Nanobody variants against deoxycytidine triphosphate deaminase

The target, deoxycytidine triphosphate deaminase: MSADYPLADAVDNLVYEPVQVDENGIELTVSAVYEVAAPGRLDFGGDELADADLEPVPTELEAPDDEYGWWHLDGGQYVIQHNEFLTDLTEPVQLQPRNELLARGGSHPSMQVRDHLPLIPLTVAGGGLRLKENARVSRLVPLGGSARGE

The starting nanobody: EVQLVESGGGVVQPGGSLRLSCAASGFDFRFYFLYWYRQAAGIERELIASITAGGITKYVDSVKGRFTISRDNSENTMYLQMNSLRAEDTGLYYCASYGTGSWDPSKGPDEYWGQGTLVTVSS

Predicted structure:
């Protein structure tokens, strides 16, 4: 137990650690939103796979002197990228959406991650979502304490 | 072939300015976190500035207010504007990148480094 690598030491580039880190996990923040500009391809055998083409969605300031802007997202499919990244992670952890995102019409898959954070598909319900730069959108949750074979 | 190439280093007097560039080829720059490191003689390489794919910047205290990191994704280039240079800023400056250009979670991240450009601040 004491030899486990603490999750906080494996997550770098936090926006504000005192808010993001607690005893149960780490909240992750959004640095970019992309829309799908051209479709990807998925086949049975893998020989015809292609990633979708992505284009950045710009932010809009509410007031000219504001430091951070908002993405005004209509319902649809997007991709997000976090500010944070994983370093030295020794055990897989679960990446999941925050309840606050889910309650406001956004969702993304839960998945296990181990050595990096991939680009994450974000689905926005038909009523849309206003998402601010650096909003806390996801949570990393350790699996190690309860998932370790002891 | 993946390359990061720094340029813009040189000799400058204290109080002067330099602008470093880091040109990338062989990968999609937009999805990568970018970094400037420096290494003074006899000292471990030190991270001094970073910029996320979305443009969020961070600096160590010793350079805050004097250095500005920026990126131009359309030119696959990162910059470091260095103002009010001091003798302790002398060193070899490296650019680095970390990230992935793929949605596929099974593909690991890539880390790339340049060879460095020398900055000498002396009277």
């Amino acid at each position: 137990m004491s030899a486990d690598y603490p999750l906080a030491d494996a997550v770098d580039n936090l926006v504000y650690e005192p808010v993001q880190v607690d005893e149960n996990g780490i909240e992750l923040t959004v640095s970019a939103v992309y829309e799908v500009a051209a479709p990807g391809r998925l086949d049975f055998g893998g020989d015809e796979l292609a990633d979708a083409d992505l284009e950045p969605v710009p932010t809009e300031l509410e007031a000219p002197d504001d430091e951070y802007g908002w993405w005004h997202l209509d319902g649809g499919q997007y991709v997000i990228q976090h500010n944070e990244f994983l370093t030295d992670l020794t055990e897989p952890v679960q990446l999941q959406p925050r309840n606050e995102l889910l309650a406001r019409g956004g969702s993304h898959p839960s998945m296990q991650v181990r050595d990096h954070l991939p680009l994450i598909p974000l689905t926005v319900a038909g009523g849309g979502l206003r998402l601010k730069e650096n909003a806390r959108v996801s949570r990393l949750v350790p699996l190690g304490g309860s998932a370790r074979g002891e | 072939e993946v390359q990061l190439v720094e340029s813009g280093g040189g000799v400058v007097q204290p109080g002067g300015s330099l602008r470093l560039s880091c040109a990338a080829s062989g990968f999609d720059f937009r999805f990568y976190f970018l970094y400037w490191y420096r290494q003074a003689a006899g000292i471990e390489r030190e991270l001094i500035a970073s910029i996320t794919a979305g443009g969020i910047t961070k600096y160590v205290d010793s350079v805050k207010g004097r250095f500005t990191i920026s990126r131009d994704n359309s030119e696959n280039t990162m910059y470091l504007q260095m103002n009010s240079l001091r003798a302790e800023d002398t060193g070899l400056y490296y650019c680095a990148s970390y990230g992935t250009g793929s949605w596929d979670p099974s593909k690991g991240p890539d880390e790339y480094w340049g060879q460095g450009t020398l900055v000498t601040v002396s009277s």

The site spans strands and loops of the target, where the nonpolar or aromatic Tyr34, Leu54, Val79, Phe85 and Leu119 mix with the polar Asn13, Gln81 and His116. The nanobody meets it with all three binding loops, CDR1, CDR2 and CDR3. Residues are numbered sequentially along each chain, without an antibody numbering scheme. All structures and outcomes here are computed rather than measured. Each mutant is made from the best design so far and ranked against it.

Is a mutant with lysine in place of Arg30, in CDR1, worth synthesizing for tighter binding?

Result: Likely yes; predicted binding improves, and the change is carried forward. Arg30 hydrogen-bonds to the backbone of target Leu54, whereas Lys30 rests against target Pro56 and bonds through its own backbone to target Tyr34. The slimmer side chain may let the loop settle better while keeping its charge.

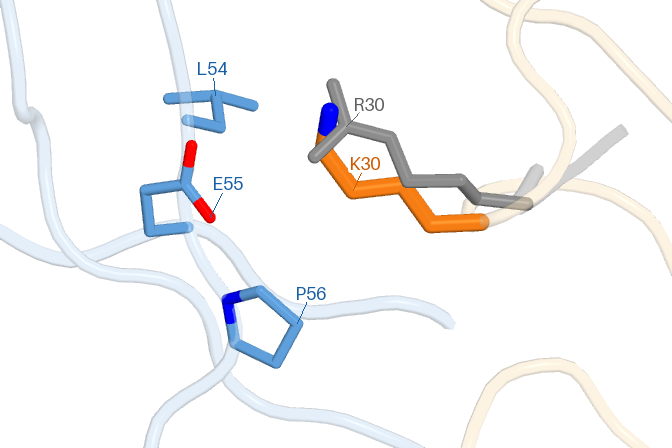
Lysine (orange) in place of binder Arg30 (gray), with target Leu54, Glu55 and Pro56 in blue. These views use one predicted model apiece and draw its polar contacts as dashes; a bond that most other predictions lack is treated as absent in the text.

What do isoleucine in place of Phe31, in CDR1, and serine in place of Pro109, in CDR3, do to the strength of the complex?

Result: They are predicted to weaken it. Ile31 keeps the contact with target Tyr34 and the backbone hydrogen bond to Gln81, but loses Leu54 and Leu119. Ser109 only grazes target His116, where proline packed. Either change could be responsible.

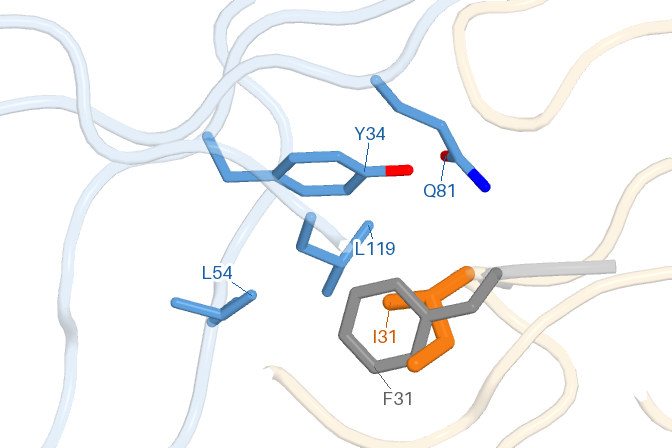
Isoleucine in place of binder Phe31, with target Tyr34, Leu54, Gln81 and Leu119.

Any binding penalty from asparagine in place of Phe33, in CDR1?

Result: Yes, a penalty is predicted. The phenyl ring lies against target Gln81, Asn83 and Phe85, while asparagine reaches only Phe85. A small polar side chain probably covers too little of this surface.

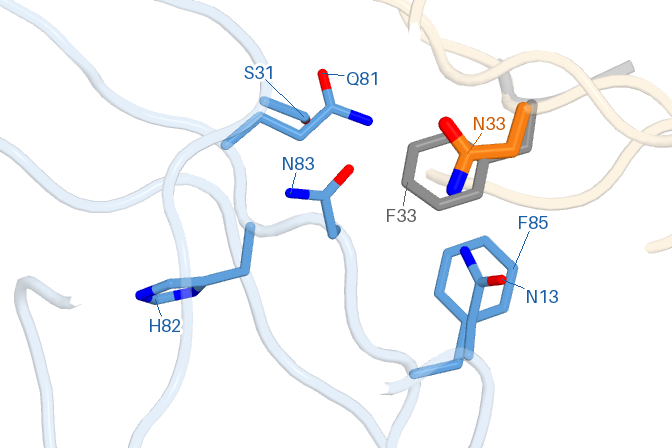
Asparagine in place of binder Phe33, with target Gln81, Asn83 and Phe85.

Is asparagine in place of Pro105, in CDR3, worth making for a tighter complex?

Result: Probably not; predicted binding looks unchanged. Both residues sit against target Pro118, and losing the backbone hydrogen bond to target His116 has no evident cost. Pro105 stays.

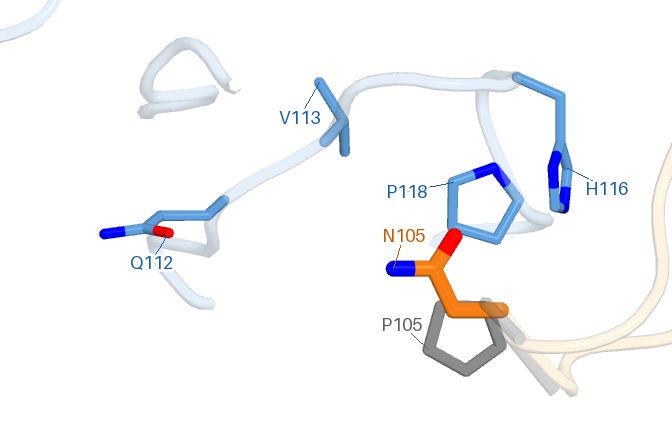
Asparagine in place of binder Pro105, with target His116 and Pro118.

What does tyrosine in place of Thr100, in CDR3, do to the strength of the complex?

Result: Nothing notable is predicted, so Thr100 stays. Threonine just brushes target Leu117; tyrosine packs against Phe85, His116 and Leu117 and hydrogen-bonds to the backbone of Leu86 and Leu117. Other contacts come and go, with binder Lys58 losing its bond to target Asn13, so gains and losses may cancel.

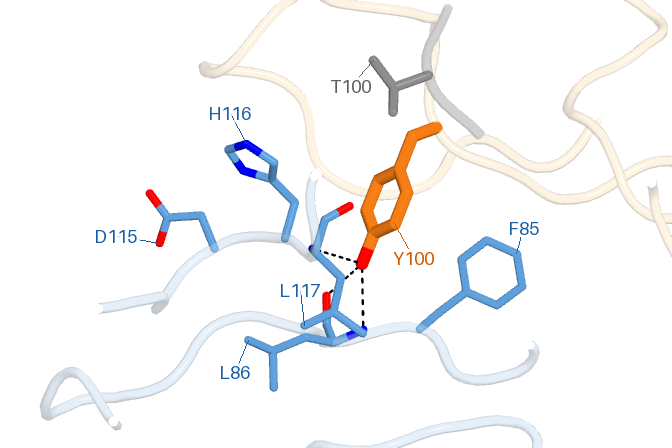
Tyrosine in place of binder Thr100, with target Phe85, Leu86, His116 and Leu117.

Any binding penalty from leucine in place of Phe31?

Result: None; it is a predicted bonus, and this becomes the best design so far. Leu31 gives up target Leu119 but keeps Tyr34, Leu54 and the backbone bond to Gln81. Binder Lys30 now reaches target Glu55, and binder Trp103 reaches target Val36. A smaller hydrophobic residue may let these neighbors fit more closely.

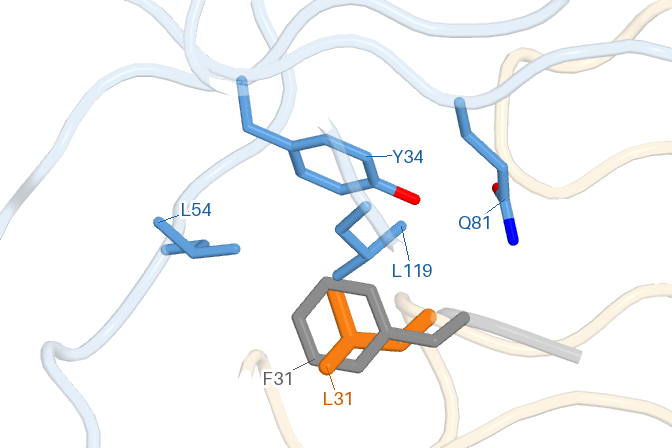
Leucine in place of binder Phe31, with target Tyr34, Leu54, Gln81 and Leu119.

Is tyrosine in place of Gly54, in CDR2, worth synthesizing for tighter binding?

Result: No, it is predicted to bind far worse. The glycine sits just within reach of target Ser31, Ala32 and Glu133, and there may be no room for a ring. The mutant has no reliably modelled position on the target, so its contacts cannot confirm this.

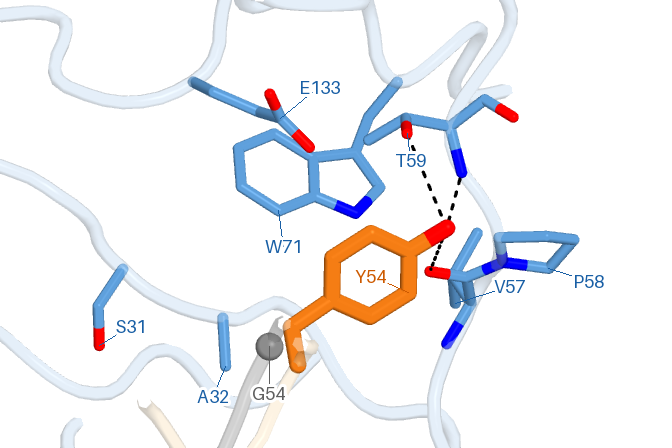
Tyrosine in place of binder Gly54, with target Ser31, Ala32 and Glu133.

What does glycine in place of Tyr98, in CDR3, do to the complex?

Result: It is predicted to weaken it greatly. Tyr98 packs against target Phe85, while glycine makes no lasting contact. Binder Phe33 also loses Phe85, and binder Asp28 comes near the like charge of target Asp53. The tyrosine probably both covers Phe85 and supports the surrounding loops.

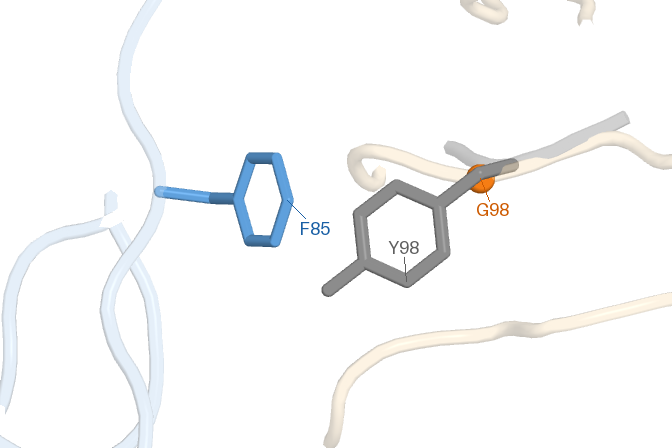
Glycine in place of binder Tyr98, with target Phe85.

Any binding penalty from leucine in place of both Ile56, in CDR2, and Trp103, in CDR3?

Result: None; predicted binding improves, and both changes are carried forward. Leu103 keeps target Val79 and Leu119, trading Val36 and Leu54 for Ile120 and Pro121. Binder residue 56 leaves target Ser31 and Glu133 for glancing contacts elsewhere, while binder Thr52 and Gly54 gain hydrogen bonds to Ser31, and Lys58 bonds to the backbone of target Leu14. CDR2 may be better seated, but neither change can take the credit alone.

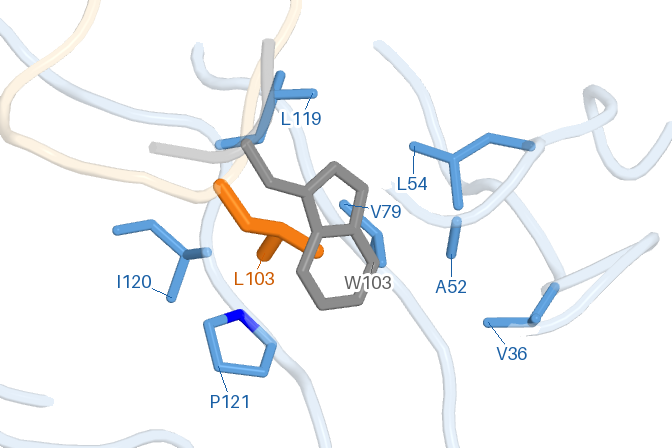
Leucine in place of binder Trp103, with target Val79, Leu119, Ile120 and Pro121.

Is a mutant with proline in place of Ala53, in CDR2, and tryptophan in place of Leu103 worth making for tighter binding?

Result: Probably not; computed binding is about the same, and neither change is kept. Pro53 firms up a light contact with target Gln81, which binder Phe33 loses. Trp103 again meets target Val36 and Leu54 instead of Ile120 and Pro121. This patch seems to accept either hydrophobic residue, though the changes could offset each other.

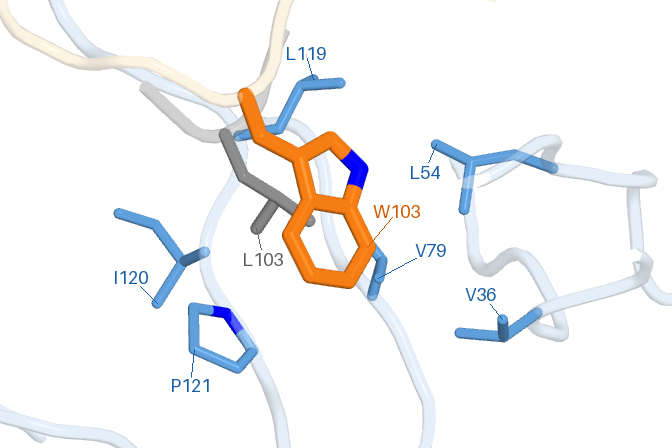
Tryptophan in place of binder Leu103, with target Val36, Leu54, Val79 and Leu119.

What do arginine in place of Lys58, in CDR2, and tryptophan in place of Leu103 do to the complex?

Result: They weaken it sharply in the prediction. Lys58 hydrogen-bonds to target Asn13 and the Leu14 backbone, whereas arginine, despite the same charge, finds no stable partner. Trp103 makes the same contacts as in the previous mutant, which casts suspicion on the arginine without isolating it.

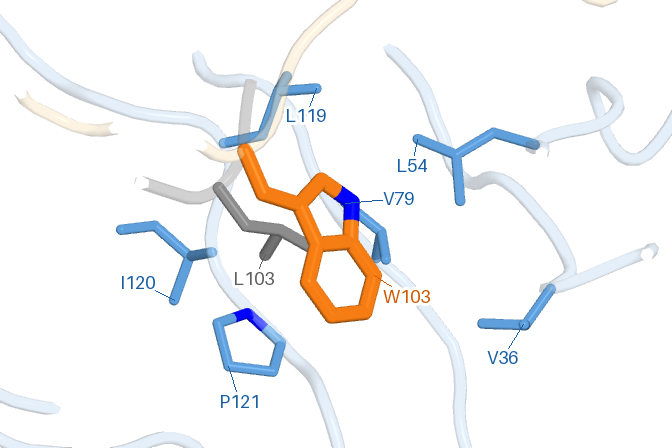
Tryptophan in place of binder Leu103, with target Val79, Leu119, Ile120 and Pro121.

Any binding penalty from tyrosine in place of Leu31?

Result: Yes, a predicted penalty. Tyr31 keeps leucine's contacts and adds target Leu119, but binder Lys30 loses its hydrogen bonds to target Tyr34 and Leu54 and its contact with Glu55. The larger ring seems to fit at its neighbor's expense.

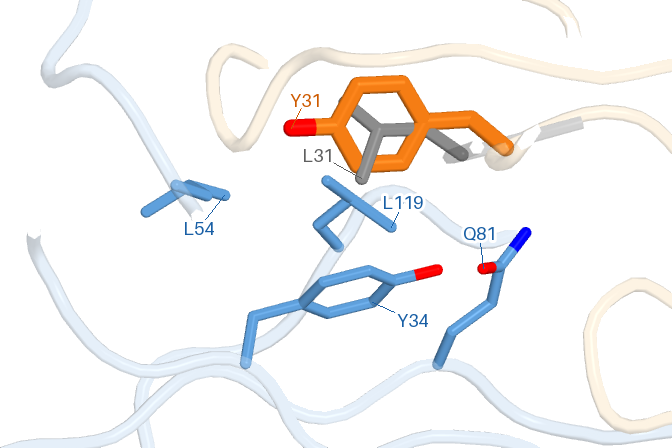
Tyrosine in place of binder Leu31, with target Tyr34, Leu54, Gln81 and Leu119.

Is lysine in place of Leu56 worth synthesizing for tighter binding?

Result: No, it is expected to bind worse. Leucine only skims target Val15, Tyr68, Asn83 and Asn134. Lysine gains a hydrogen bond to Tyr68, but binder Lys58 loses its bond to the backbone of target Leu14, perhaps displaced by another positive charge so close by.

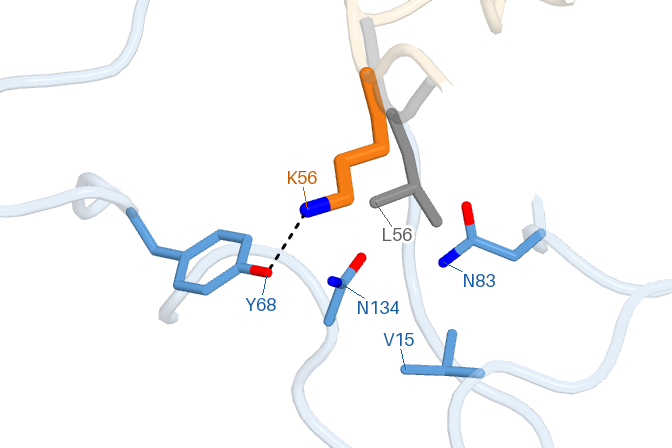
Lysine in place of binder Leu56, with target Val15, Tyr68, Asn83 and Asn134.

What do histidine in place of Tyr98 and glycine in place of Leu103 do to the strength of the complex?

Result: The modelled complex is much weaker. His98 still meets target Phe85, but Gly103 leaves Val79, Leu119, Ile120 and Pro121 without leucine's packing. Binder Lys30 and Phe33 lose contacts too. Uncovering that hydrophobic patch is a plausible cause, although the histidine may contribute.

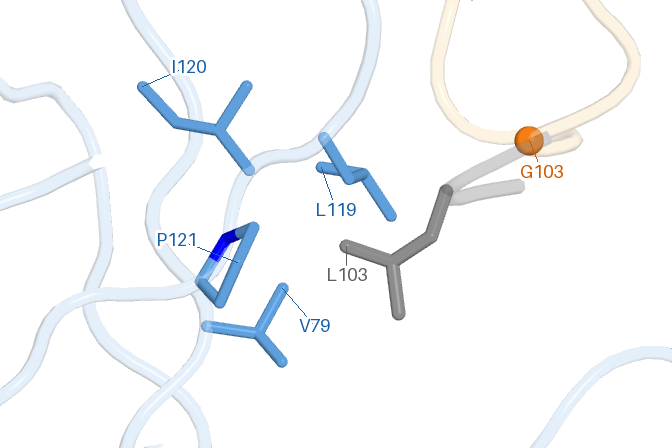
Glycine in place of binder Leu103, with target Val79, Leu119, Ile120 and Pro121.

Any binding penalty from glutamate in place of Lys58?

Result: Yes, predicted binding falls. The hydrogen bonds to target Asn13 and Leu14 give way to a faint contact with Asn13. Unlike lysine, a charged glutamate side chain cannot donate a hydrogen bond to a backbone carbonyl, which may explain the loss.

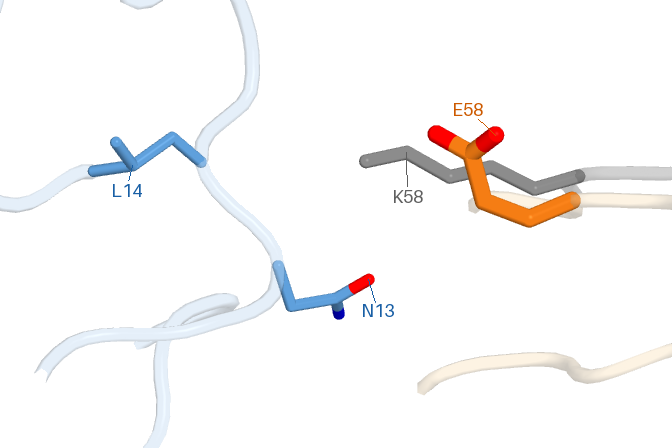
Glutamate in place of binder Lys58, with target Asn13 and Leu14.

Is leucine in place of Gly54 worth making for a tighter complex?

Result: No, predicted binding is far worse. The leucine packs against target Ser31, Trp71 and Glu133, but the hydrogen bonds to Ser31 from binder Thr52 and the Gly54 backbone disappear. As with tyrosine here, bulk probably prevents CDR2 from approaching closely.

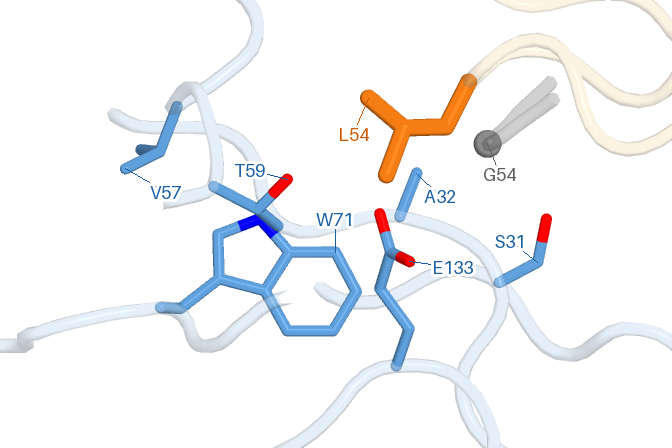
Leucine in place of binder Gly54, with target Ser31, Trp71 and Glu133.

The best design overall has lysine in place of Arg30 and leucine in place of Phe31, Ile56 and Trp103. It is predicted to bind far better than the start, with moderate confidence in the modelled interface.

Its sequence: EVQLVESGGGVVQPGGSLRLSCAASGFDFKLYFLYWYRQAAGIERELIASITAGGLTKYVDSVKGRFTISRDNSENTMYLQMNSLRAEDTGLYYCASYGTGSLDPSKGPDEYWGQGTLVTVSS

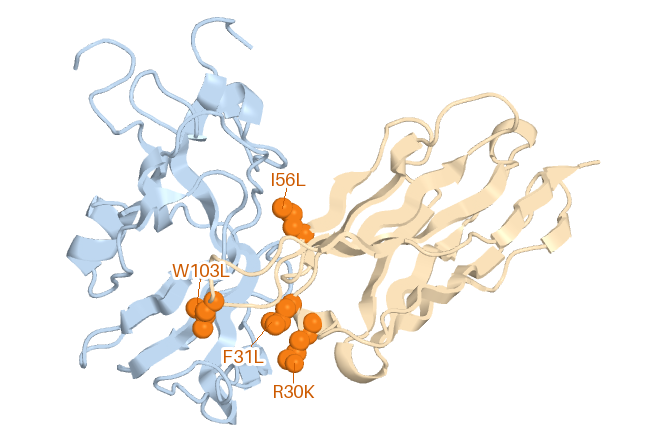
The final complex, with the target pale blue, the binder pale orange and the side chains that differ from the start as orange spheres.

What does this target want from a binder? In CDR1, the predictions favor lysine at 30, leucine at 31 against target Tyr34 and Leu54, and a ring at 33, which joins Tyr98 of CDR3 around target Phe85. In CDR2, they favor glycine at 54 beside target Ser31, leucine over lysine at 56, and lysine at 58 to hydrogen-bond with target Asn13 and Leu14. At 103, they favor a substantial hydrophobic side chain, leucine or possibly tryptophan, over target Val79 and Leu119.

The predictions argue against bulk at binder position 54, tyrosine at 31, small residues at 33, 98 and probably 103, and glutamate or probably arginine at 58. They also give no reward to added contacts that cost the hydrogen bonds of binder Thr52, Gly54 or Lys58.